# Mutational analysis of a nanobody designed against FliN

The starting design is a nanobody of 116 residues modelled against the flagellar motor switch protein FliN, where it lies across a helical stretch near the C-terminus and the adjoining strands and loops. Every structure and every binding outcome here comes from computation, with no experimental measurement behind it.

Target sequence: MQAPTRSPSSSSPSSSPESVMSQINAVDVEISVVLGRSVLPMAQLLKMGRGAVIPLNATESDEVWILANNHPIARGEISISDDRIAITVTRPADVYDYMAGSA

Starting nanobody: QVQLQESGGGLVQAGGSLRLSCAASGNISSNTAMGWYRQAPGKEREFVAGIYSGRTGYADSVKGRFTISRDNAKNTVYLQMNSLKPEDTAVYYCAAVVFRTLDDYWGQGTQVTVSS

Structure prediction before any mutation:
């Protein structure tokens, strides 16, 4: 019976929980907001100029969708304060509520 | 762009089972939700079942009887319908939702008729 013991020359860094958390905390995430969409006849689009209004399929009271790397993560409300647009997170994304009632 | 084609509908006796299939053409990404809706004559279209990122959701009227599943290798979504009732009679539509654009895609529908 042999006890194979090799003392490893361990100069390689091993992943520790703190090292993994530090790497995750450095990752950037792209946040996108979807307000709505509109379907227009091509003839109407071709006539558009400065000042044209494109109505969306959402109302002022509807929550927007907040996406992280194109995945829905939350709902939000648009606010305008002075010269800034901001999105306030209101609740987690519920894909099935969208499918059940909003489509 | 996504195109959807349903199949598997037909006539079945109450208590029976059917499996609907929805084949999607084009690139289905992980941010695409898919589901089934139905519309009975004279009624509004209603949600039946949805699947997104491996998680599922069901209308109360079908919980426990219907199961939605997805085969990503075949770009196909299934609806297993068990213990069918006459009130399940409807045209069943497959749908896909792309959340980046809020685009909804719909199939042409497949008829399910449950006779007593």
């Amino acid at each position: 019976m042999q006890a194979p013991t090799r003392s490893p020359s361990s100069s390689s860094p091993s992943s520790s929980p703190e090292s993994v958390m530090s790497q995750i905390n450095a990752v950037d995430v792209e946040i996108s907001v979807v307000l709505g969409r509109s379907v227009l006849p091509m003839a109407q689009l071709l006539k558009m100029g400065r000042g044209a209004v494109i109505p969306l399929n959402a109302t002022e009271s509807d929550e927007v969708w907040i996406l992280a790397n194109n995945h829905p993560i939350a709902r939000g409300e648009i606010s305008i304060s002075d010269d800034r647009i901001a999105i306030t997170v209101t609740r987690p994304a519920d894909v099935y509520d969208y499918m059940a009632g909003s489509a | 762009q996504v195109q959807l084609q349903e199949s598997g509908g037909g006539l079945v006796q109450a208590g029976g089972s059917l499996r609907l299939s929805c084949a999607a053409s084009g690139n289905i990404s992980s941010n695409t939700a898919m589901g089934w809706y139905r519309q009975a004559p004279g009624k509004e279209r209603e949600f039946v079942a949805g699947i997104y990122s491996g998680r599922t959701g069901y209308a109360d009227s079908v919980k426990g009887r219907f199961t939605i599943s997805r085969d990503n290798a075949k770009n196909t979504v299934y609806l297993q319908m068990n213990s069918l009732k006459p009130e399940d009679t409807a045209v069943y539509y497959c749908a896909a939702v792309v959340f980046r654009t809020l685009d909804d895609y719909w199939g042409q529908g497949t008829q399910v008729t449950v006779s007593s």

Numbering is sequential along each chain and follows no antibody scheme. In CDR1, Ser30 hydrogen-bonds to target His71, and Asn31 to the backbone of target Asn70. In CDR2, Tyr52 hydrogen-bonds to target His71 and rests against Pro72 and Val95, while the backbone at Tyr52 and Arg55 bonds to target Tyr96. Framework residues Tyr37 and Phe47 cover target Met99. In CDR3, Phe99 and Leu102 meet a surface around target Trp65 and Tyr98, Asp103 forms a salt bridge with target Arg37, and Asp104 hydrogen-bonds to target Tyr98.

Each mutant is built from the best design so far, the incumbent, and compared with it. Mutations always refer to the nanobody.

## 1. A33F+R55H+G57K

The mutant A33F+R55H+G57K ranks worse than the starting design, which remains the incumbent. Originally, Ala33 grazes target Val95 and Met99, Gly57 lies near target Tyr96, and the Arg55 backbone bonds to that tyrosine. The mutant cannot be placed reliably on FliN. Crowding by Phe33 is plausible, but the three effects cannot be separated.

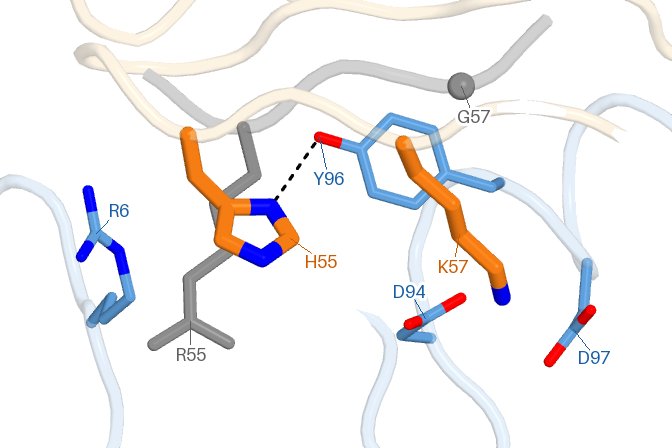
G57K and R55H near target Tyr96 and Asp97, with old side chains in gray, new ones in orange and target residues in blue. Throughout, dashed lines are the polar contacts of just the one model drawn; the text goes by what most predictions agree on, which may be fewer bonds.

## 2. T56I+T101A+D103E

T56I+T101A+D103E is expected to hurt and is discarded. In the incumbent, Thr56 and Thr101 make only marginal contact with target Tyr96 and Arg37, respectively. Glutamate keeps the charge of the salt-bridging Asp103 while lengthening its reach. With no dependable model of the new complex, these contacts do not explain the loss.

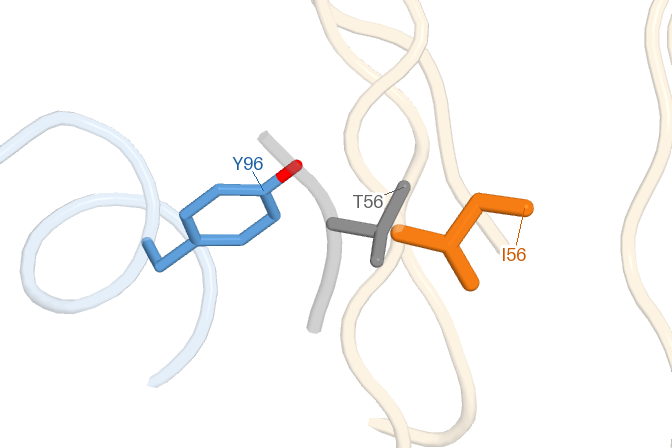
T56I beside target Tyr96.

## 3. G50F+G57Y+L102R

The combination G50F+G57Y+L102R ranks lower and is not retained. Leu102 had nestled among target Val34, Gly36, Trp65 and Tyr98, a largely nonpolar site that probably suits a charged arginine poorly. Both glycines lie near target Tyr96, where added rings might not fit. These remain inferences, since the mutant's binding mode is uncertain.

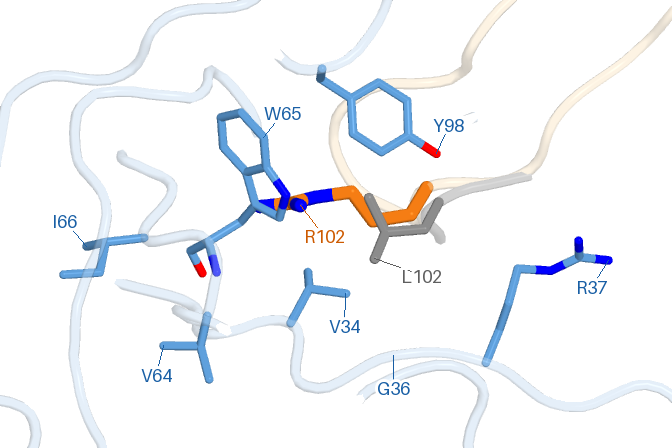
L102R laid onto the earlier pose, among target Val34, Gly36, Trp65 and Tyr98.

## 4. N31H+G50S+R55Y

N31H+G50S+R55Y is predicted to be damaging, so the starting design stands. No trustworthy arrangement of the two chains emerges. Histidine may fail to reproduce the bond from Asn31 to the target Asn70 backbone, or serine may crowd target Tyr96 and Met99. Arg55 bonds to the target through its backbone, which tyrosine could in principle also do.

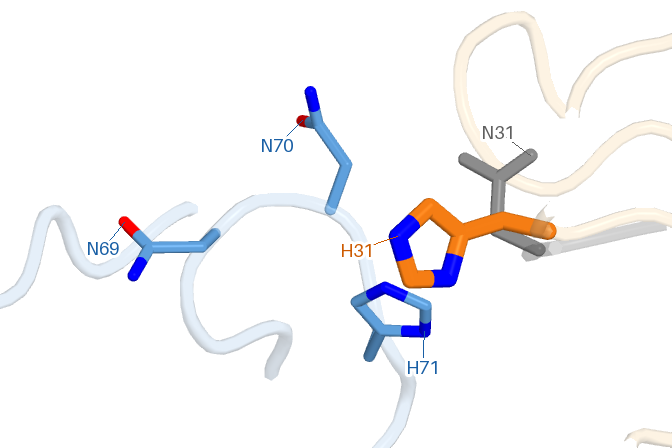
N31H superimposed on the earlier pose, with target Asn69, Asn70 and His71.

## 5. G35N+Y52R

The pair G35N+Y52R is expected to reduce affinity and is set aside. Gly35 only brushes target Met99, whereas Tyr52 links target His71, Pro72, Val95 and Tyr96. Losing its ring and hydroxyl is a likely cost, although the mutant has no reliable placement and Asn35 may contribute.

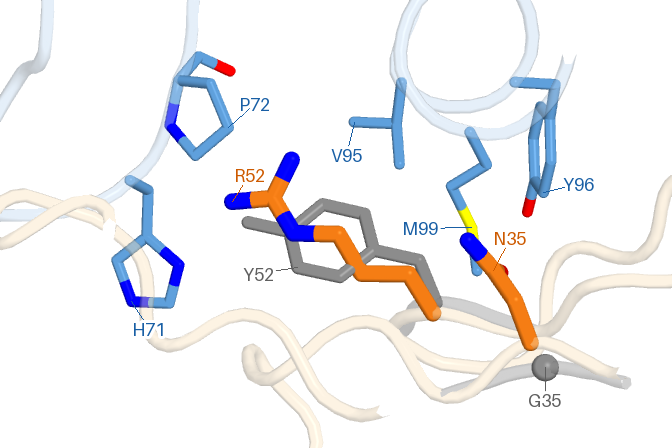
Y52R and G35N laid onto the earlier pose, with target His71, Pro72, Val95, Tyr96 and Met99.

## 6. S53D+R100T

S53D+R100T ranks better and becomes the incumbent. Neither serine nor aspartate at position 53 holds a persistent target contact here. Thr100 lies against target Asn70 as arginine did, and binder Asn31 now leans on Asn70 too. The shorter, less flexible threonine may help the loops settle, but neither mutation is tested alone.

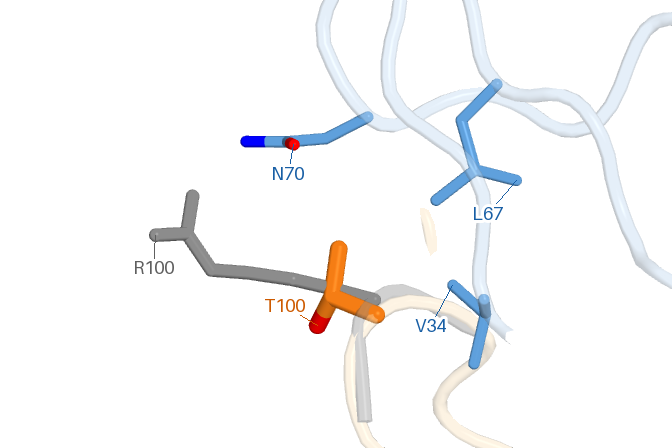
R100T near target Val34, Leu67 and Asn70.

## 7. R55G+G57K+D104I

R55G+G57K+D104I is expected to enhance affinity, and all three mutations are carried forward. Gly55 keeps the backbone hydrogen bond to target Tyr96, binder Thr56 adds another, and Lys57 lies along the tyrosine that glycine scarcely reached. Asp104, by now only glancing off target Tyr98, gives way to an isoleucine loosely touching Tyr98 and Ser102. A closer fit around Tyr96 may underlie the gain. G57K also appears in mutant 1, so that loss evidently does not rule out lysine here.

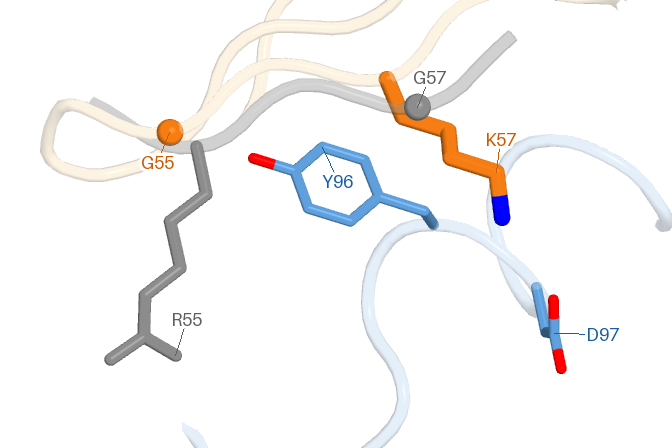
R55G and G57K beside target Tyr96 and Asp97.

## 8. D103Y

The single mutation D103Y is predicted to be advantageous and is adopted. The salt bridge to target Arg37 disappears, but tyrosine stays against the arginine, whose guanidinium group can pair favorably with an aromatic ring. Binder Val97 gains contact with target Met99, and Leu102 gains packing and a backbone hydrogen bond with target Tyr98. CDR1 meanwhile gives up contacts with target Asn70, His71 and Met99, so the benefit may reflect a wider reseating that favors CDR3.

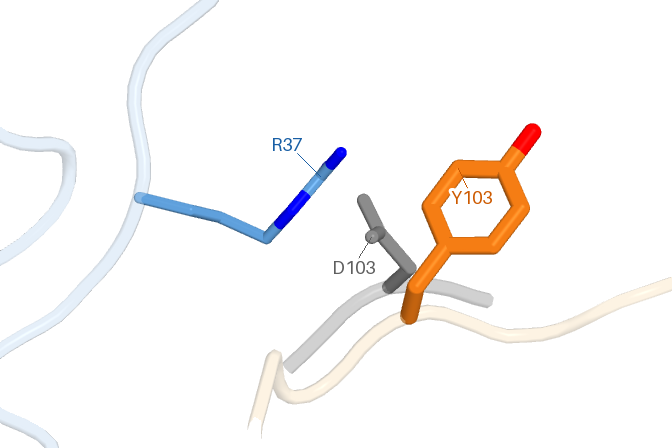
D103Y beside target Arg37.

## 9. N31T

N31T is predicted to be tolerated, ranking about level with the incumbent, which is kept. Threonine loses the hydrogen bond to the target Asn70 backbone but sits against both Asn70 and His71. That bond therefore appears replaceable by close packing.

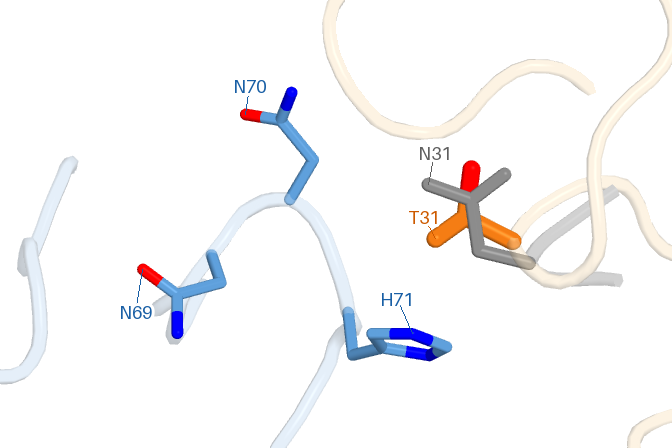
N31T near target Asn69, Asn70 and His71.

## 10. N31T+T32I+T101I

N31T+T32I+T101I ranks higher and takes over as incumbent. Thr31 behaves as in mutant 9, position 32 still lacks a stable target contact, and position 101 still only skims target Arg37. Binder Ala33 regains contact with target Met99, while Leu102 and Ile104 lose interactions with target Tyr98. Since N31T alone is neutral, one or both isoleucines probably matter, though their direct contacts do not show how.

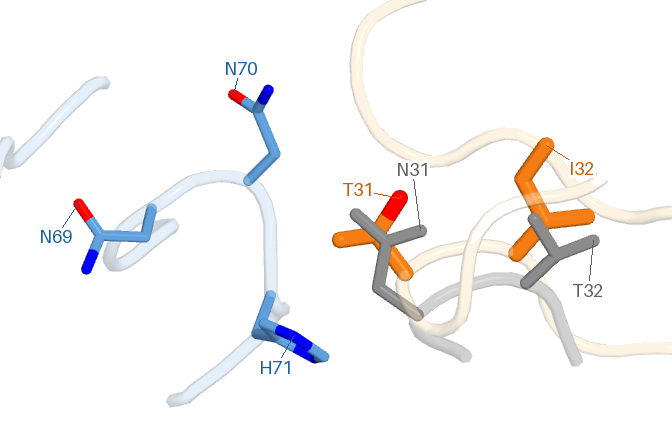
N31T and T32I near target Asn69, Asn70 and His71.

## 11. D53K+F99W+Y103Q

D53K+F99W+Y103Q ranks far worse and is rejected. In the incumbent, Asp53 now touches target His71, Phe99 fits among target Trp65, Pro72, Val95 and Tyr98, and Tyr103 covers target Arg37. The mutant yields no credible complex. The charge reversal, the larger ring at 99 and the lost ring at 103 could each contribute.

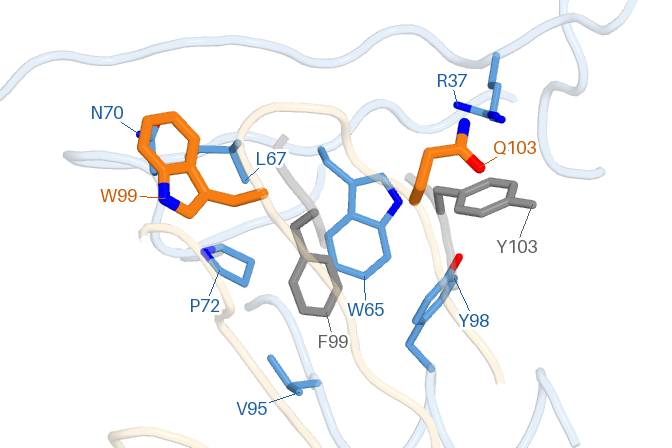
F99W and Y103Q laid onto the earlier pose, with target Arg37, Trp65, Pro72, Val95 and Tyr98.

## 12. S30D+Y103N+I104F

S30D+Y103N+I104F is expected to hurt, leaving the incumbent unchanged. Position 30 stays at the fringe of target His71, Asn103 keeps contact with target Arg37 and adds a hydrogen bond, and Phe104 meets target Tyr98 and Ser102 more fully than isoleucine did. These apparent gains do not explain the result, though removing the Tyr103 ring may outweigh them.

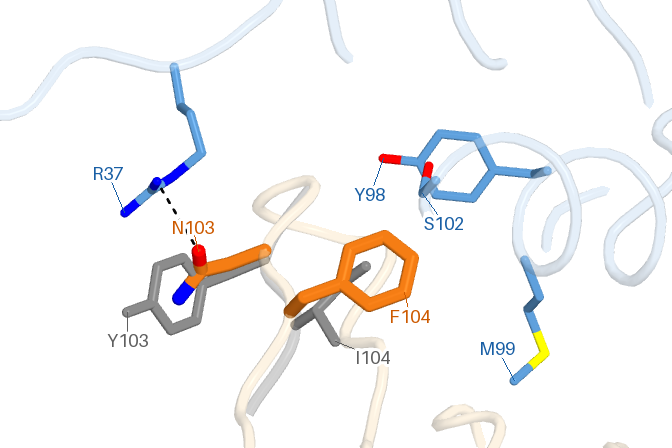
I104F and Y103N with target Arg37, Tyr98, Met99 and Ser102.

## 13. S30F+Y52F+Y103S

The mutant S30F+Y52F+Y103S is predicted to be severely damaging and is dropped. Phenylalanine lacks the hydroxyl with which Tyr52 bonds to target His71, serine offers target Arg37 little surface, and Phe30 adds bulk near His71. The mutant's position on FliN is unresolved, so the loss cannot be assigned among them.

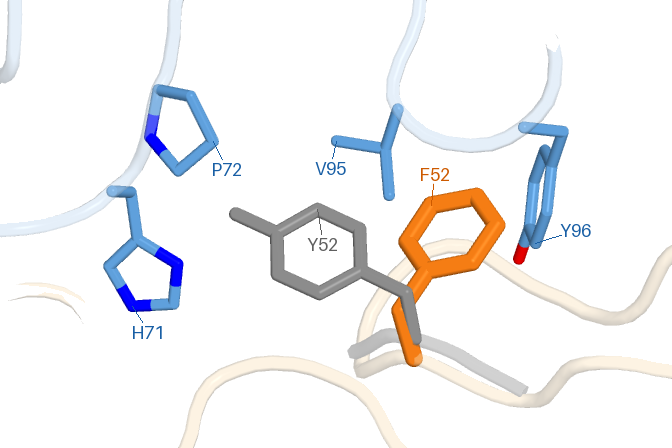
Y52F superimposed on the earlier pose, with target His71, Pro72, Val95 and Tyr96.

## 14. G35W+I51V+K57F

G35W+I51V+K57F ranks far lower, and the incumbent stays. Before mutation, Gly35 is just within reach of target Met99, while Ile51 grazes target Tyr96 and Lys57 rests on it. No convincing complex is obtained afterward. Tryptophan may occupy space that Met99 needs, and a rigid ring at 57 may fit Tyr96 less well than flexible lysine.

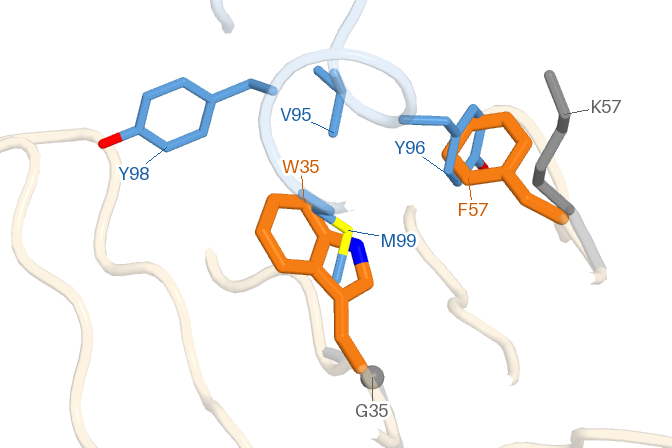
K57F and G35W laid onto the earlier pose, with target Val95, Tyr96, Tyr98 and Met99.

## 15. A33L

A33L alone is expected to reduce affinity sharply and is not kept. The alanine methyl group sits against target Met99, and with leucine the nanobody can no longer be positioned reliably. As both residues are nonpolar, size is the likely problem, which would also fit the loss with Phe33 in mutant 1.

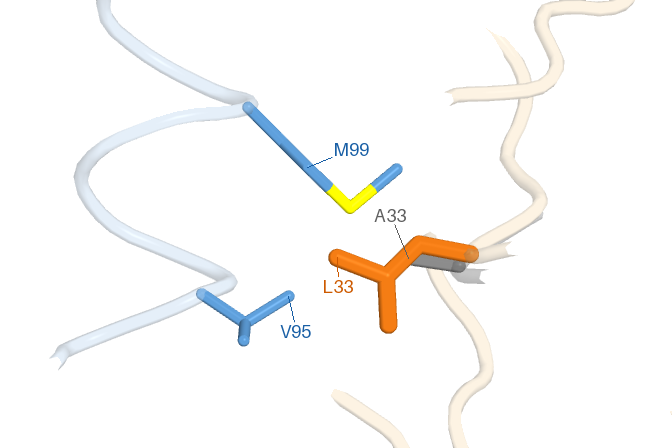
A33L laid onto the earlier pose, beside target Val95 and Met99.

## 16. K57Y+I104D

K57Y+I104D is expected to hurt greatly and is discarded. It replaces the lysine lying on target Tyr96 and returns a charge to the edge of target Tyr98, leaving no dependable model. Earlier incumbents accommodate Asp104, whereas mutants 3 and 14 also lose with a ring at 57. Suspicion thus leans toward Tyr57, although it is not isolated.

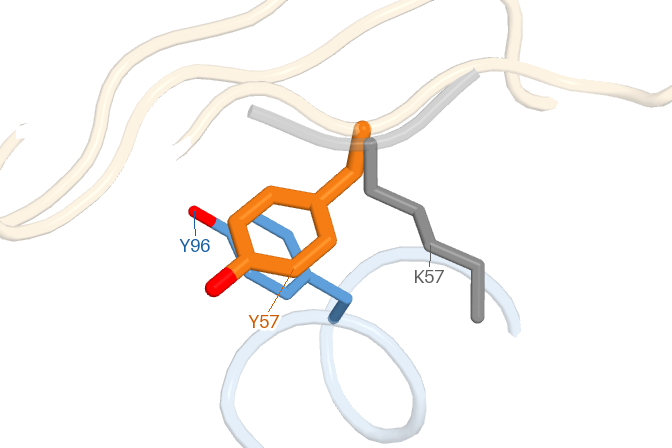
K57Y superimposed on the earlier pose, beside target Tyr96.

## 17. Y52F+V97W+Y103H

Y52F+V97W+Y103H ranks much worse and is not carried forward. As in mutant 13, the hydroxyl that bonds to target His71 and the tyrosine on target Arg37 are both removed. Tryptophan may also overfill the space that Val97 occupies against target Tyr98 and Met99. The predicted complex is too uncertain to distinguish these causes.

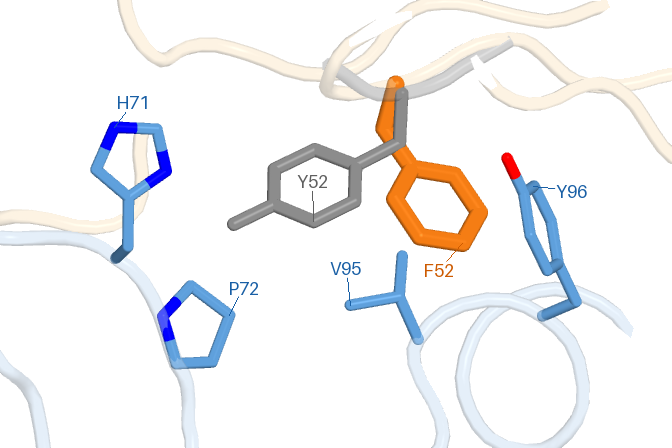
Y52F laid onto the earlier pose, among target His71, Pro72, Val95 and Tyr96.

## 18. T31I

T31I is predicted to be damaging, so threonine is retained. Thr31 lies against target Asn70 and His71, but isoleucine holds no lasting contact. Binder Ile32 meets His71 instead, and Ile104 gains contact with target Tyr98. Meanwhile, Tyr52 loses its bond to target His71 and its contact with Pro72, and Ala33 leaves target Met99. A larger, wholly nonpolar residue at 31 seems to displace CDR1 and disturb its neighbors.

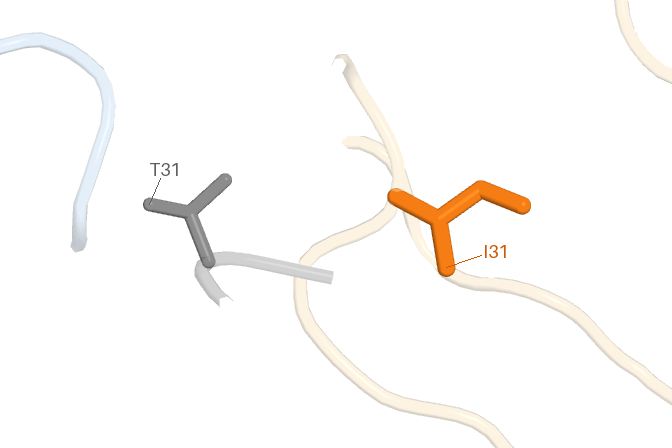
T31I with the old binder laid onto the new pose, and no target residue near enough to be drawn.

## 19. T31I+F99R

T31I+F99R ranks far lower than the incumbent, which stands. Besides removing Thr31 from target Asn70 and His71, it puts a charge where Phe99 meets target Trp65, Pro72, Val95 and Tyr98. No reliable binding mode remains. The loss exceeds that of T31I alone, suggesting that arginine suits this nonpolar site poorly.

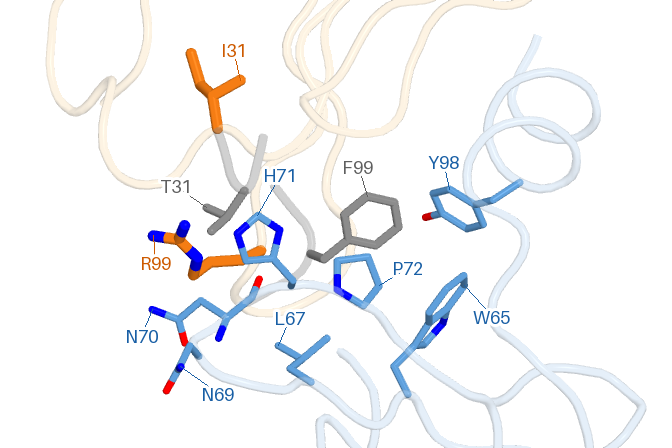
F99R and T31I laid onto the earlier pose, with target Trp65, Asn70, His71, Pro72 and Tyr98.

## The resulting design and what FliN favors

The best design overall is mutant 10, which carries N31T+T32I+S53D+R55G+G57K+R100T+T101I+D103Y+I104 in place of Asp104. It ranks far better than the start, and its interface is predicted with moderate confidence.

Final nanobody: QVQLQESGGGLVQAGGSLRLSCAASGNISSTIAMGWYRQAPGKEREFVAGIYDGGTKYADSVKGRFTISRDNAKNTVYLQMNSLKPEDTAVYYCAAVVFTILYIYWGQGTQVTVSS

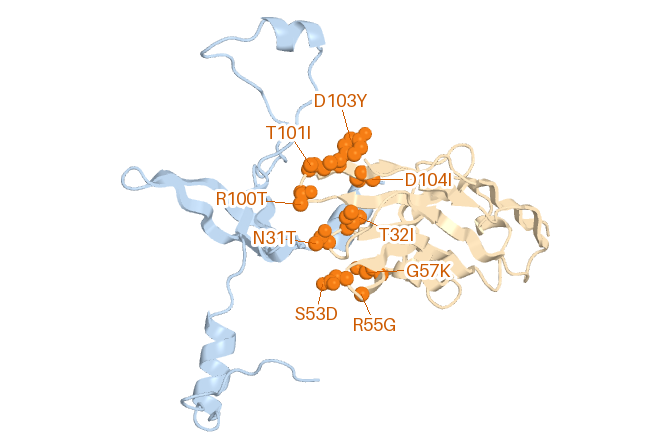
The whole final complex, with the target in pale blue, the binder in pale orange and side chains that differ from the start as orange spheres.

The predictions favor an interface carried by aromatic and nonpolar side chains. Binder Tyr52 offers a hydroxyl to target His71 and a ring to Pro72 and Val95, while Phe99 and Leu102 cover the surface around target Trp65. Every replacement at these positions ranks lower, though always in company with other mutations. Opposite target Arg37, a single mutation shows tyrosine at 103 to be preferred over a salt-bridging aspartate.

Around this core, the models favor a close fit. Target Met99 is enclosed by binder Ala33, Tyr37, Phe47 and Val97. Target Tyr96 is held by the CDR2 backbone at 52, 55 and 56, with flexible Lys57 alongside. The target loop at Asn70 suits compact polar residues, such as threonine or asparagine at binder position 31 and threonine at 100.

The clearest features to avoid, on these predictions, are added bulk at binder position 33 and isoleucine at 31. Combined mutations also argue, less directly, against enlarging Gly35, Gly50 or Val97, placing a ring at 57, removing the Tyr52 hydroxyl, or introducing arginine at 99 or 102.